Biochemist: The target is the co-chaperone protein HscB homolog, with this sequence: MESFFSKDYFQLFNFPAVYDIDRGVLTQRYRDMQGLIHPDRFVNATDKERRISMQLTALINEAYNVLKSPLARARYLLQLRGIDIDDSVTSKDIEFLTEQIELRERLEEAQNSAHAEQALMQLAGELQQRLRGLQLALEEAFLDAAADALVKAHRLYDEMQFISRLNDELDEIEDAFN
The binder we start from, which serves as the first baseline, is: SRLTAEELEAEEARLRFLMESLEFIRPFFAAVLAAEGDDDDEEEVERTNRRLEDIKVEVLEEYLRRRRQ
The structures and the binding effects discussed here are all computed estimates, and only experiments could confirm them. The first mutant changes the binder's leucine 22 to serine, on its first helix. What would you expect if that were tested against the target?

Structural biologist: Expect much weaker binding, by prediction. In the baseline, Leu22 rests against the target's Leu36. With serine there, the model no longer settles on a trustworthy placement of the binder, so there are no new contacts to compare. A likely reason is that serine is too small and polar to replace leucine beside a greasy partner. The baseline keeps Leu22.

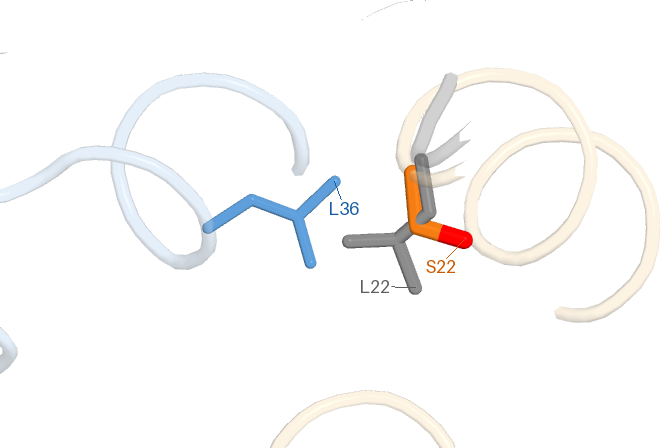
Leucine 22 to serine, with the old side chain in gray, the new one in orange and the target's Leu36 in blue. Each close-up shows one of several predicted models, with close polar atoms joined by dashes; a bond that most other predictions lack is treated as absent in the text.

Biochemist: The next mutant carries two changes on helix 1: leucine 18 to glutamine and valine 32 to threonine. Does it lose affinity for the target?

Structural biologist: No, it is predicted to gain affinity. Leu18 touches the target's Asp32 and Leu36; Gln18 keeps Asp32 and gives up Leu36. Thr32 still sits against Ile52, as Val32 does. Elsewhere, the binder's Phe28 picks up Phe4 and its Ile55 picks up Leu36. Perhaps a polar side chain suits the spot beside charged Asp32, but the two changes came together, so neither can take the credit. Both are carried forward into the new baseline.

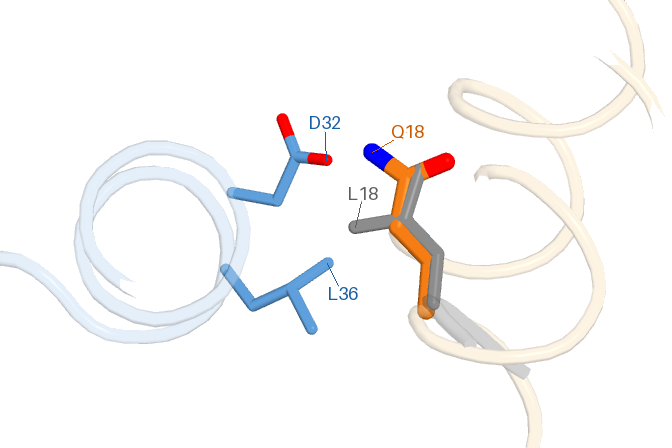
Leucine 18 to glutamine, with the target's Asp32 and Leu36.

Biochemist: Now glutamate 20 to aspartate on helix 1, with aspartate 54 to proline on helix 2. Explain what this pair does to the binding.

Structural biologist: It is predicted to impair binding. Asp20 keeps the hydrogen bond that Glu20 makes to the target's Asn14, and position 54 touches nothing on the target before or after. Three contacts do vanish elsewhere: Phe28 with Phe4, Glu36 with Lys48, and Ile55 with Leu36. Proline fits poorly inside a helix, so it may be disturbing helix 2, though this mutant alone cannot separate the two changes. The baseline stands.

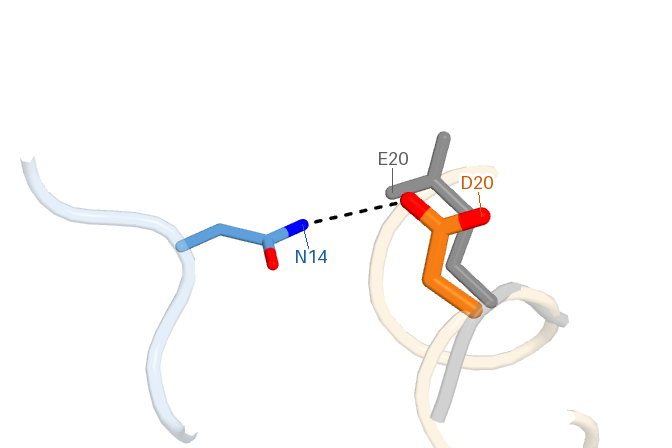
Glutamate 20 to aspartate, with the target's Asn14.

Biochemist: The next mutant pairs isoleucine 25 to valine, on helix 1, with aspartate 38 to asparagine, in the loop between the helices. Does that reduce binding to the target?

Structural biologist: No, binding is predicted to hold at about the same level. Val25 still meets the target's Ile37 and Leu56 but loses Leu36. Asn38 has no charge, so the salt bridge from Asp38 to Lys48 is gone. Valine is still greasy, which may be why the shorter side chain is tolerated. With no clear gain, the baseline keeps Ile25 and Asp38.

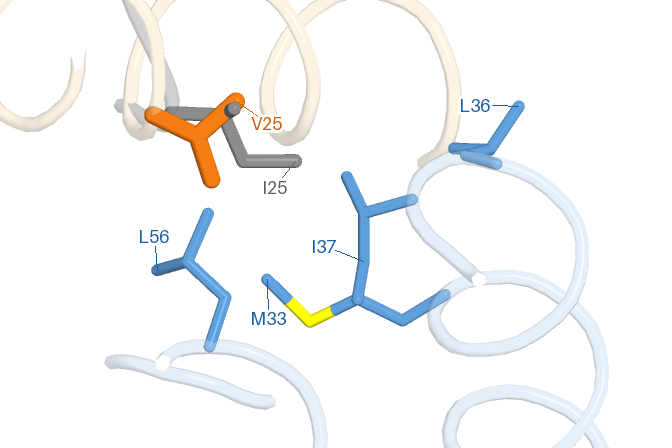
Isoleucine 25 to valine, with the target's Met33, Leu36, Ile37 and Leu56.

Biochemist: Two more on helix 1: arginine 14 to isoleucine and glutamate 20 to lysine. Where does this mutant land relative to the baseline?

Structural biologist: Below it, according to the prediction. Arg14 forms a salt bridge with the target's Asp32; Ile14 still touches Asp32 but cannot pair with its charge. Lys20 leans against Asn14 without the hydrogen bond Glu20 makes. Gln18 gains a hydrogen bond to the backbone of Asp32, evidently not enough to compensate. The lost charge pairing is a plausible cause, but the changes were made together. Neither is kept.

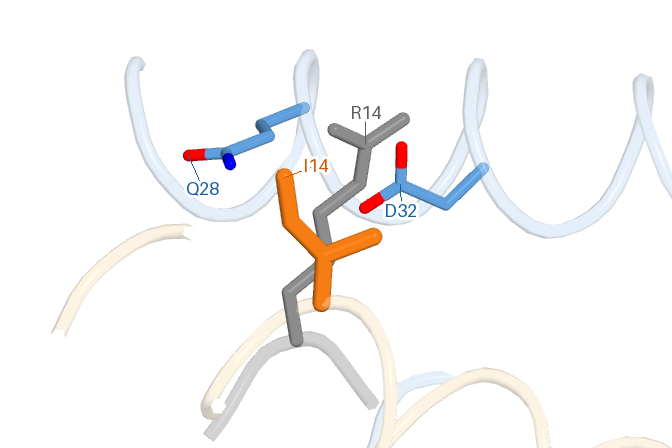
Arginine 14 to isoleucine, with the target's Gln28 and Asp32.

Biochemist: Back to position 22, this time leucine 22 to arginine, together with glutamate 58 to alanine on helix 2. What would you expect?

Structural biologist: Expect much weaker binding, again by prediction. The baseline has Leu22 against the target's Leu36 and a salt bridge from Glu58 to Arg41. In the mutant the binder's placement can't be trusted, so the new contacts are unknown. A charged side chain facing Leu36 is a poor match, and alanine cannot pair with Arg41; either could contribute. The baseline is unchanged.

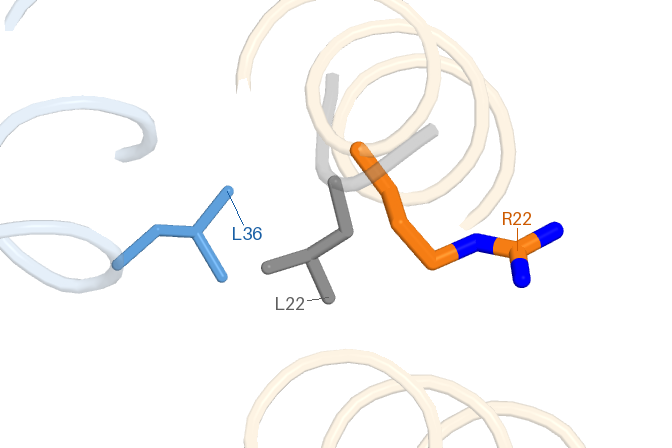
Leucine 22 to arginine, with the target's Leu36.

Biochemist: A single change next: proline 27 to glutamine, in the middle of helix 1. Does the mutant lose affinity?

Structural biologist: No, it is predicted to gain a great deal. The contacts hardly explain it: Gln27 touches the target's Phe4 just as Pro27 does, while Phe28 swaps Phe4 for Gln55. The likelier reason lies within the binder, since proline disrupts helices and glutamine does not. Because this change was made alone, the predicted gain belongs to it. Gln27 joins the baseline.

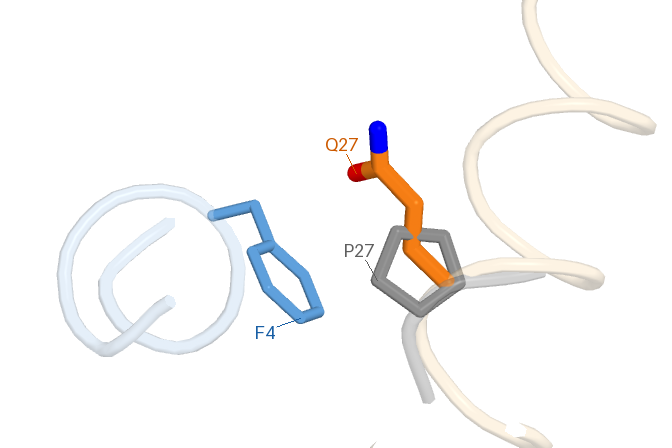
Proline 27 to glutamine, with the target's Phe4.

Biochemist: On that baseline, take glutamate 20 to arginine and glutamine 27 to glutamate. Explain what they do to the binding.

Structural biologist: They are predicted to leave it about unchanged. Arg20 stays against the target's Asn14 and hydrogen-bonds to the backbone of Gln11, replacing Glu20's bond to Asn14. Glu27 loses Phe4 and only grazes Lys7. On helix 2, Glu44 gains a hydrogen bond to Thr46. Arginine may simply trade one polar contact for another. The baseline keeps Glu20 and Gln27.

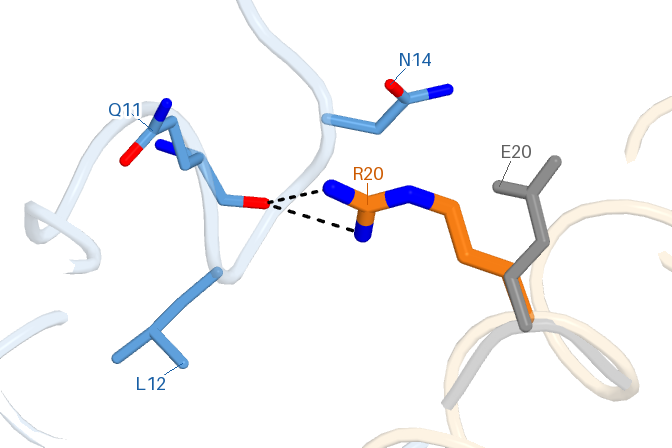
Glutamate 20 to arginine, with the target's Gln11, Leu12 and Asn14.

Biochemist: Over to helix 2, with isoleucine 55 to valine. Does it reduce binding to the target?

Structural biologist: No, predicted binding holds. Val55 stays against the target's Arg41, as Ile55 does. Nearby, Arg51 moves its hydrogen bond from the backbone of Arg41 to that of Asn44, and Asp38 now touches Lys48. Two greasy side chains of similar size would be expected to behave alike here. Ile55 remains.

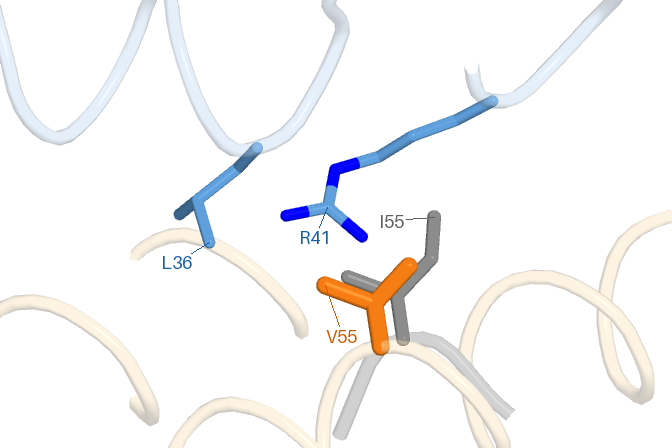
Isoleucine 55 to valine, with the target's Leu36 and Arg41.

Biochemist: Also on helix 2, arginine 51 to isoleucine with glutamate 53 to alanine. Where does this mutant land?

Structural biologist: On a par with the baseline, by prediction. That is notable, because Arg51 has a salt bridge with the target's Glu49, a hydrogen bond to the backbone of Arg41, and contact with Phe42 and Ala45. Ile51 keeps only Phe42. Position 53 touches nothing either way. Perhaps the greasy contact with Phe42 offsets the lost polar ones. Neither change is adopted.

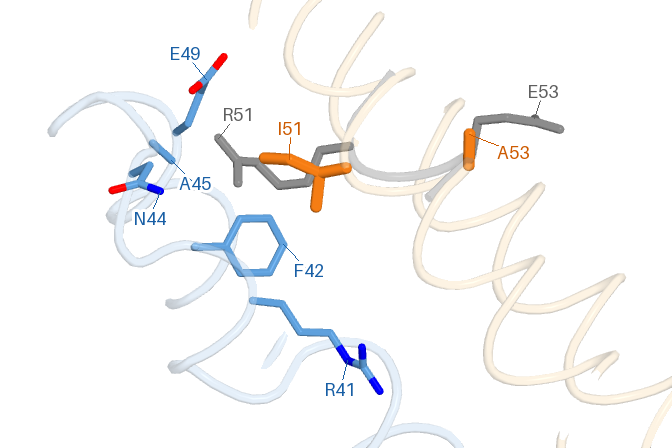
Arginine 51 to isoleucine and glutamate 53 to alanine, with the target's Arg41, Phe42, Asn44, Ala45 and Glu49.

Biochemist: Now glutamine 18 back to leucine, plus leucine 33 to isoleucine, both on helix 1. What would you expect?

Structural biologist: Expect roughly unchanged binding, as predicted. Leu18 recovers the target's Leu36 and keeps Asp32. Ile33 holds on to Ile52 but drops Lys48, while Glu36 gains a salt bridge with Lys48 and Arg47 meets Glu49. Position 18 borders both a charged and a greasy residue, which may be why either side chain is accepted. The baseline keeps Gln18 and Leu33.

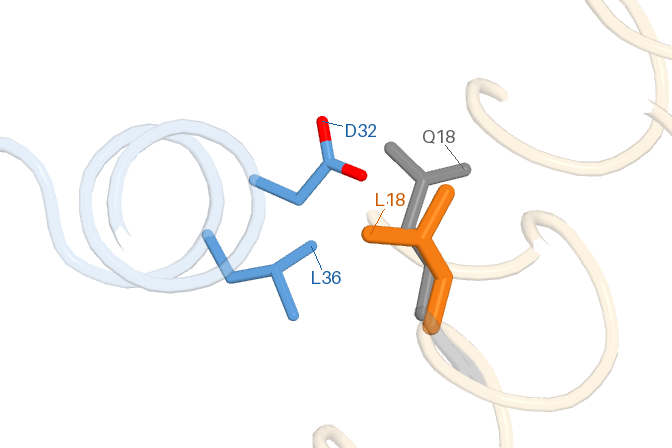
Glutamine 18 to leucine, with the target's Asp32 and Leu36.

Biochemist: Glutamate 20 to aspartate returns, now with alanine 31 to glycine, also on helix 1. Does this mutant lose affinity?

Structural biologist: No, affinity is predicted to stay about the same. Asp20 again keeps the hydrogen bond to the target's Asn14. Gly31, lacking a side chain, loses Phe5 and nearly all of its contact with Phe4; Asp38 gains contact with Lys48. Since Asp20 is tolerated here, proline 54 looks the likelier culprit in the earlier pair, though that remains an inference. Both original residues stay.

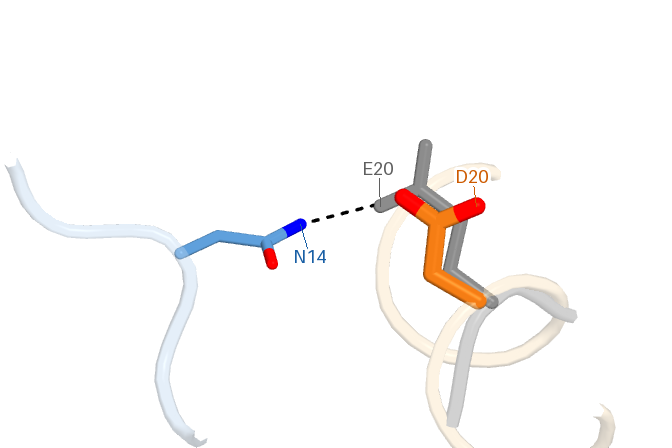
Glutamate 20 to aspartate, with the target's Asn14.

Biochemist: Next, glutamine 27 to glutamate with threonine 32 to serine. Explain their effect on binding.

Structural biologist: They are predicted to leave it about where it was. Glu27 loses the target's Phe4, and Ser32 still touches Ile52. Glutamate, like glutamine, is at ease in a helix, which fits the idea that position 27 mainly needs to avoid proline. The baseline keeps Gln27 and Thr32.

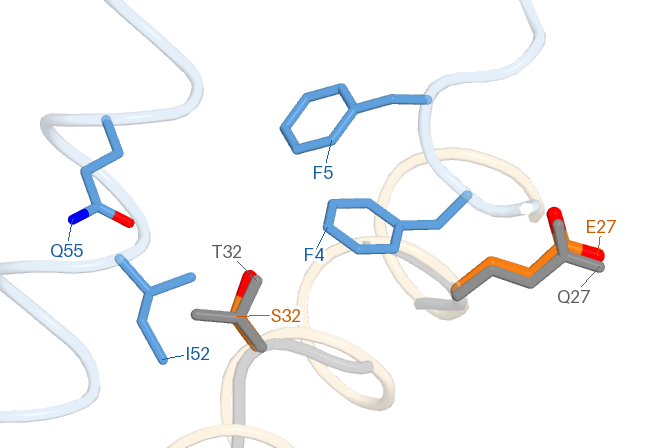
Threonine 32 to serine and glutamine 27 to glutamate, with the target's Phe4, Phe5, Ile52 and Gln55.

Biochemist: Arginine 16 to glutamate, on helix 1, reverses a charge. Does it reduce binding?

Structural biologist: No, binding is predicted to hold. Neither Arg16 nor Glu16 contacts the target, so even a reversed charge probably has little to act on. Arg16 stays.

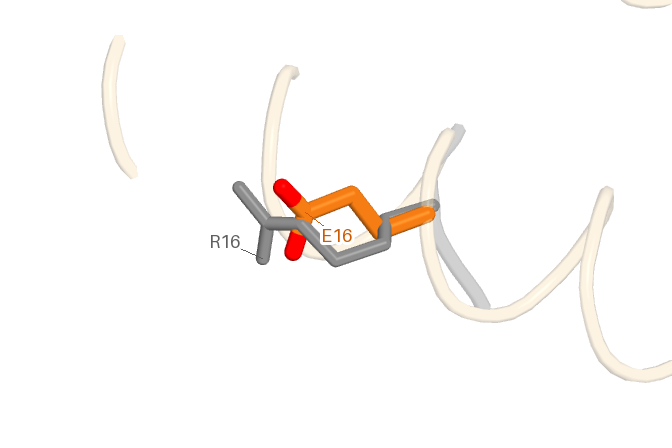
Arginine 16 to glutamate, with no target residue close enough to be drawn.

Biochemist: Its neighbor, then: leucine 15 to tyrosine. Where does that mutant land?

Structural biologist: Level with the baseline, by prediction. Leu15 makes no contact with the target, and the larger, aromatic Tyr15 doesn't reach it either. Leu15 is retained.

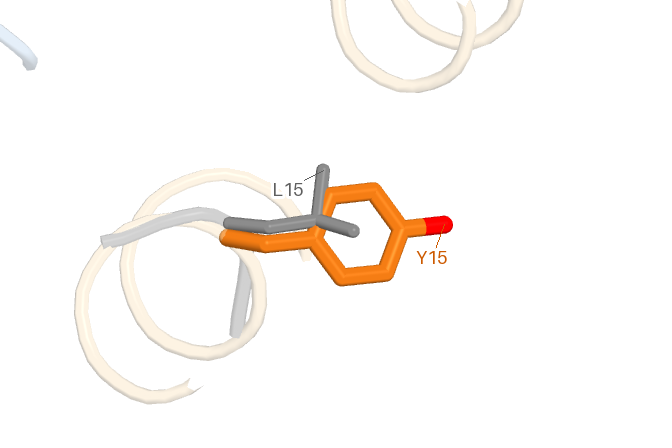
Leucine 15 to tyrosine, with no target residue close enough to be drawn.

Biochemist: Arginine 51 to isoleucine again, this time alone. What would you expect?

Structural biologist: Expect about the same binding, by prediction. Ile51 again keeps the target's Phe42 and loses the salt bridge with Glu49, the hydrogen bond to the backbone of Arg41 and the contact with Ala45. The binder's Glu44 also ends up near Glu49, a mild mismatch of like charges. So this change is tolerated by itself, perhaps because Phe42 accepts a greasy partner. The baseline keeps Arg51.

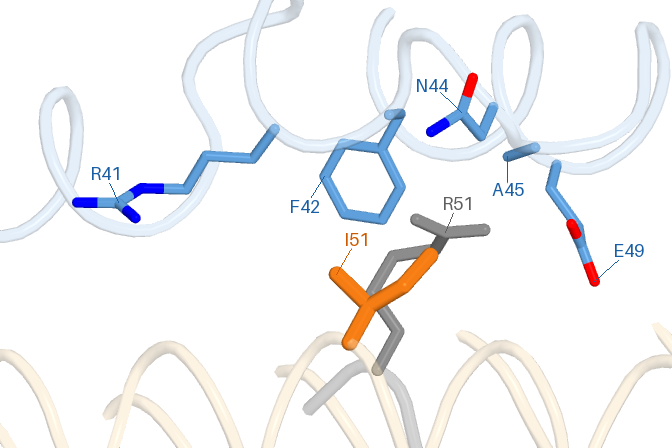
Arginine 51 to isoleucine, with the target's Arg41, Phe42, Asn44, Ala45 and Glu49.

Biochemist: And leucine 22 to methionine. Does this mutant lose affinity?

Structural biologist: No, affinity is predicted to be preserved. Met22 rests against the target's Leu36 just as Leu22 does. Both side chains are greasy and of similar size, unlike serine or arginine. The baseline keeps Leu22.

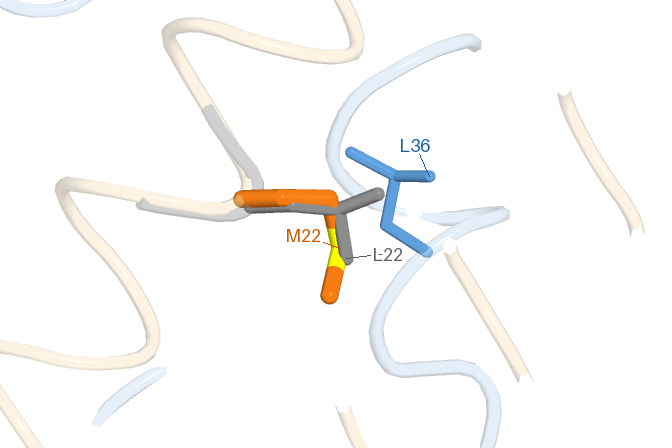
Leucine 22 to methionine, with the target's Leu36.

Biochemist: Which design finishes as the overall best, and what does it carry?

Structural biologist: The baseline that gained Gln27, since nothing after it was predicted to do better. It differs from the start by leucine 18 to glutamine, valine 32 to threonine and proline 27 to glutamine, and is predicted to bind far better than the start. Its sequence is: SRLTAEELEAEEARLRFQMESLEFIRQFFAATLAAEGDDDDEEEVERTNRRLEDIKVEVLEEYLRRRRQ

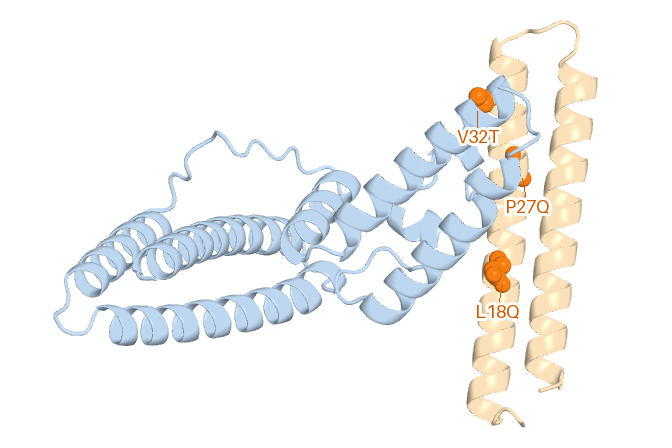
The whole final complex, with the target in pale blue, the binder in pale orange and the side chains that differ from the start as orange spheres.

Biochemist: So what does this target want from a binder?

Structural biologist: The predictions favor an unbroken first helix with a greasy face. Phe17, Phe24, Ile25, Phe28, Phe29 and Leu33 line up against target residues such as Phe5, Phe13, Ile37, Ile52 and Leu56. The phenylalanines were never varied, so their importance is read from contacts alone. Position 22 gives the clearest lesson: leucine or methionine suits Leu36, while serine, and arginine in a paired mutant, are predicted to be very costly.

Biochemist: And the polar positions?

Structural biologist: Keeping Arg14 opposite the target's Asp32 looks prudent, as does keeping Glu58 opposite Arg41, though both were tested only in pairs. Glu44 faces Lys48 and was never changed. Position 20 accepts glutamate, aspartate or arginine; lysine appeared only in a weaker pair. Position 18 takes glutamine or leucine, and position 51 takes arginine or isoleucine, so a visible salt bridge is not always essential.

Biochemist: What should a designer avoid?

Structural biologist: Above all, proline within the helices: replacing it at 27 brought the largest predicted gain, and adding it at 54 came with a predicted loss, though in a pair. Avoid small polar or charged side chains facing Leu36 from position 22, too. Positions 15 and 16 don't touch the target, so changes there are expected to matter little for binding.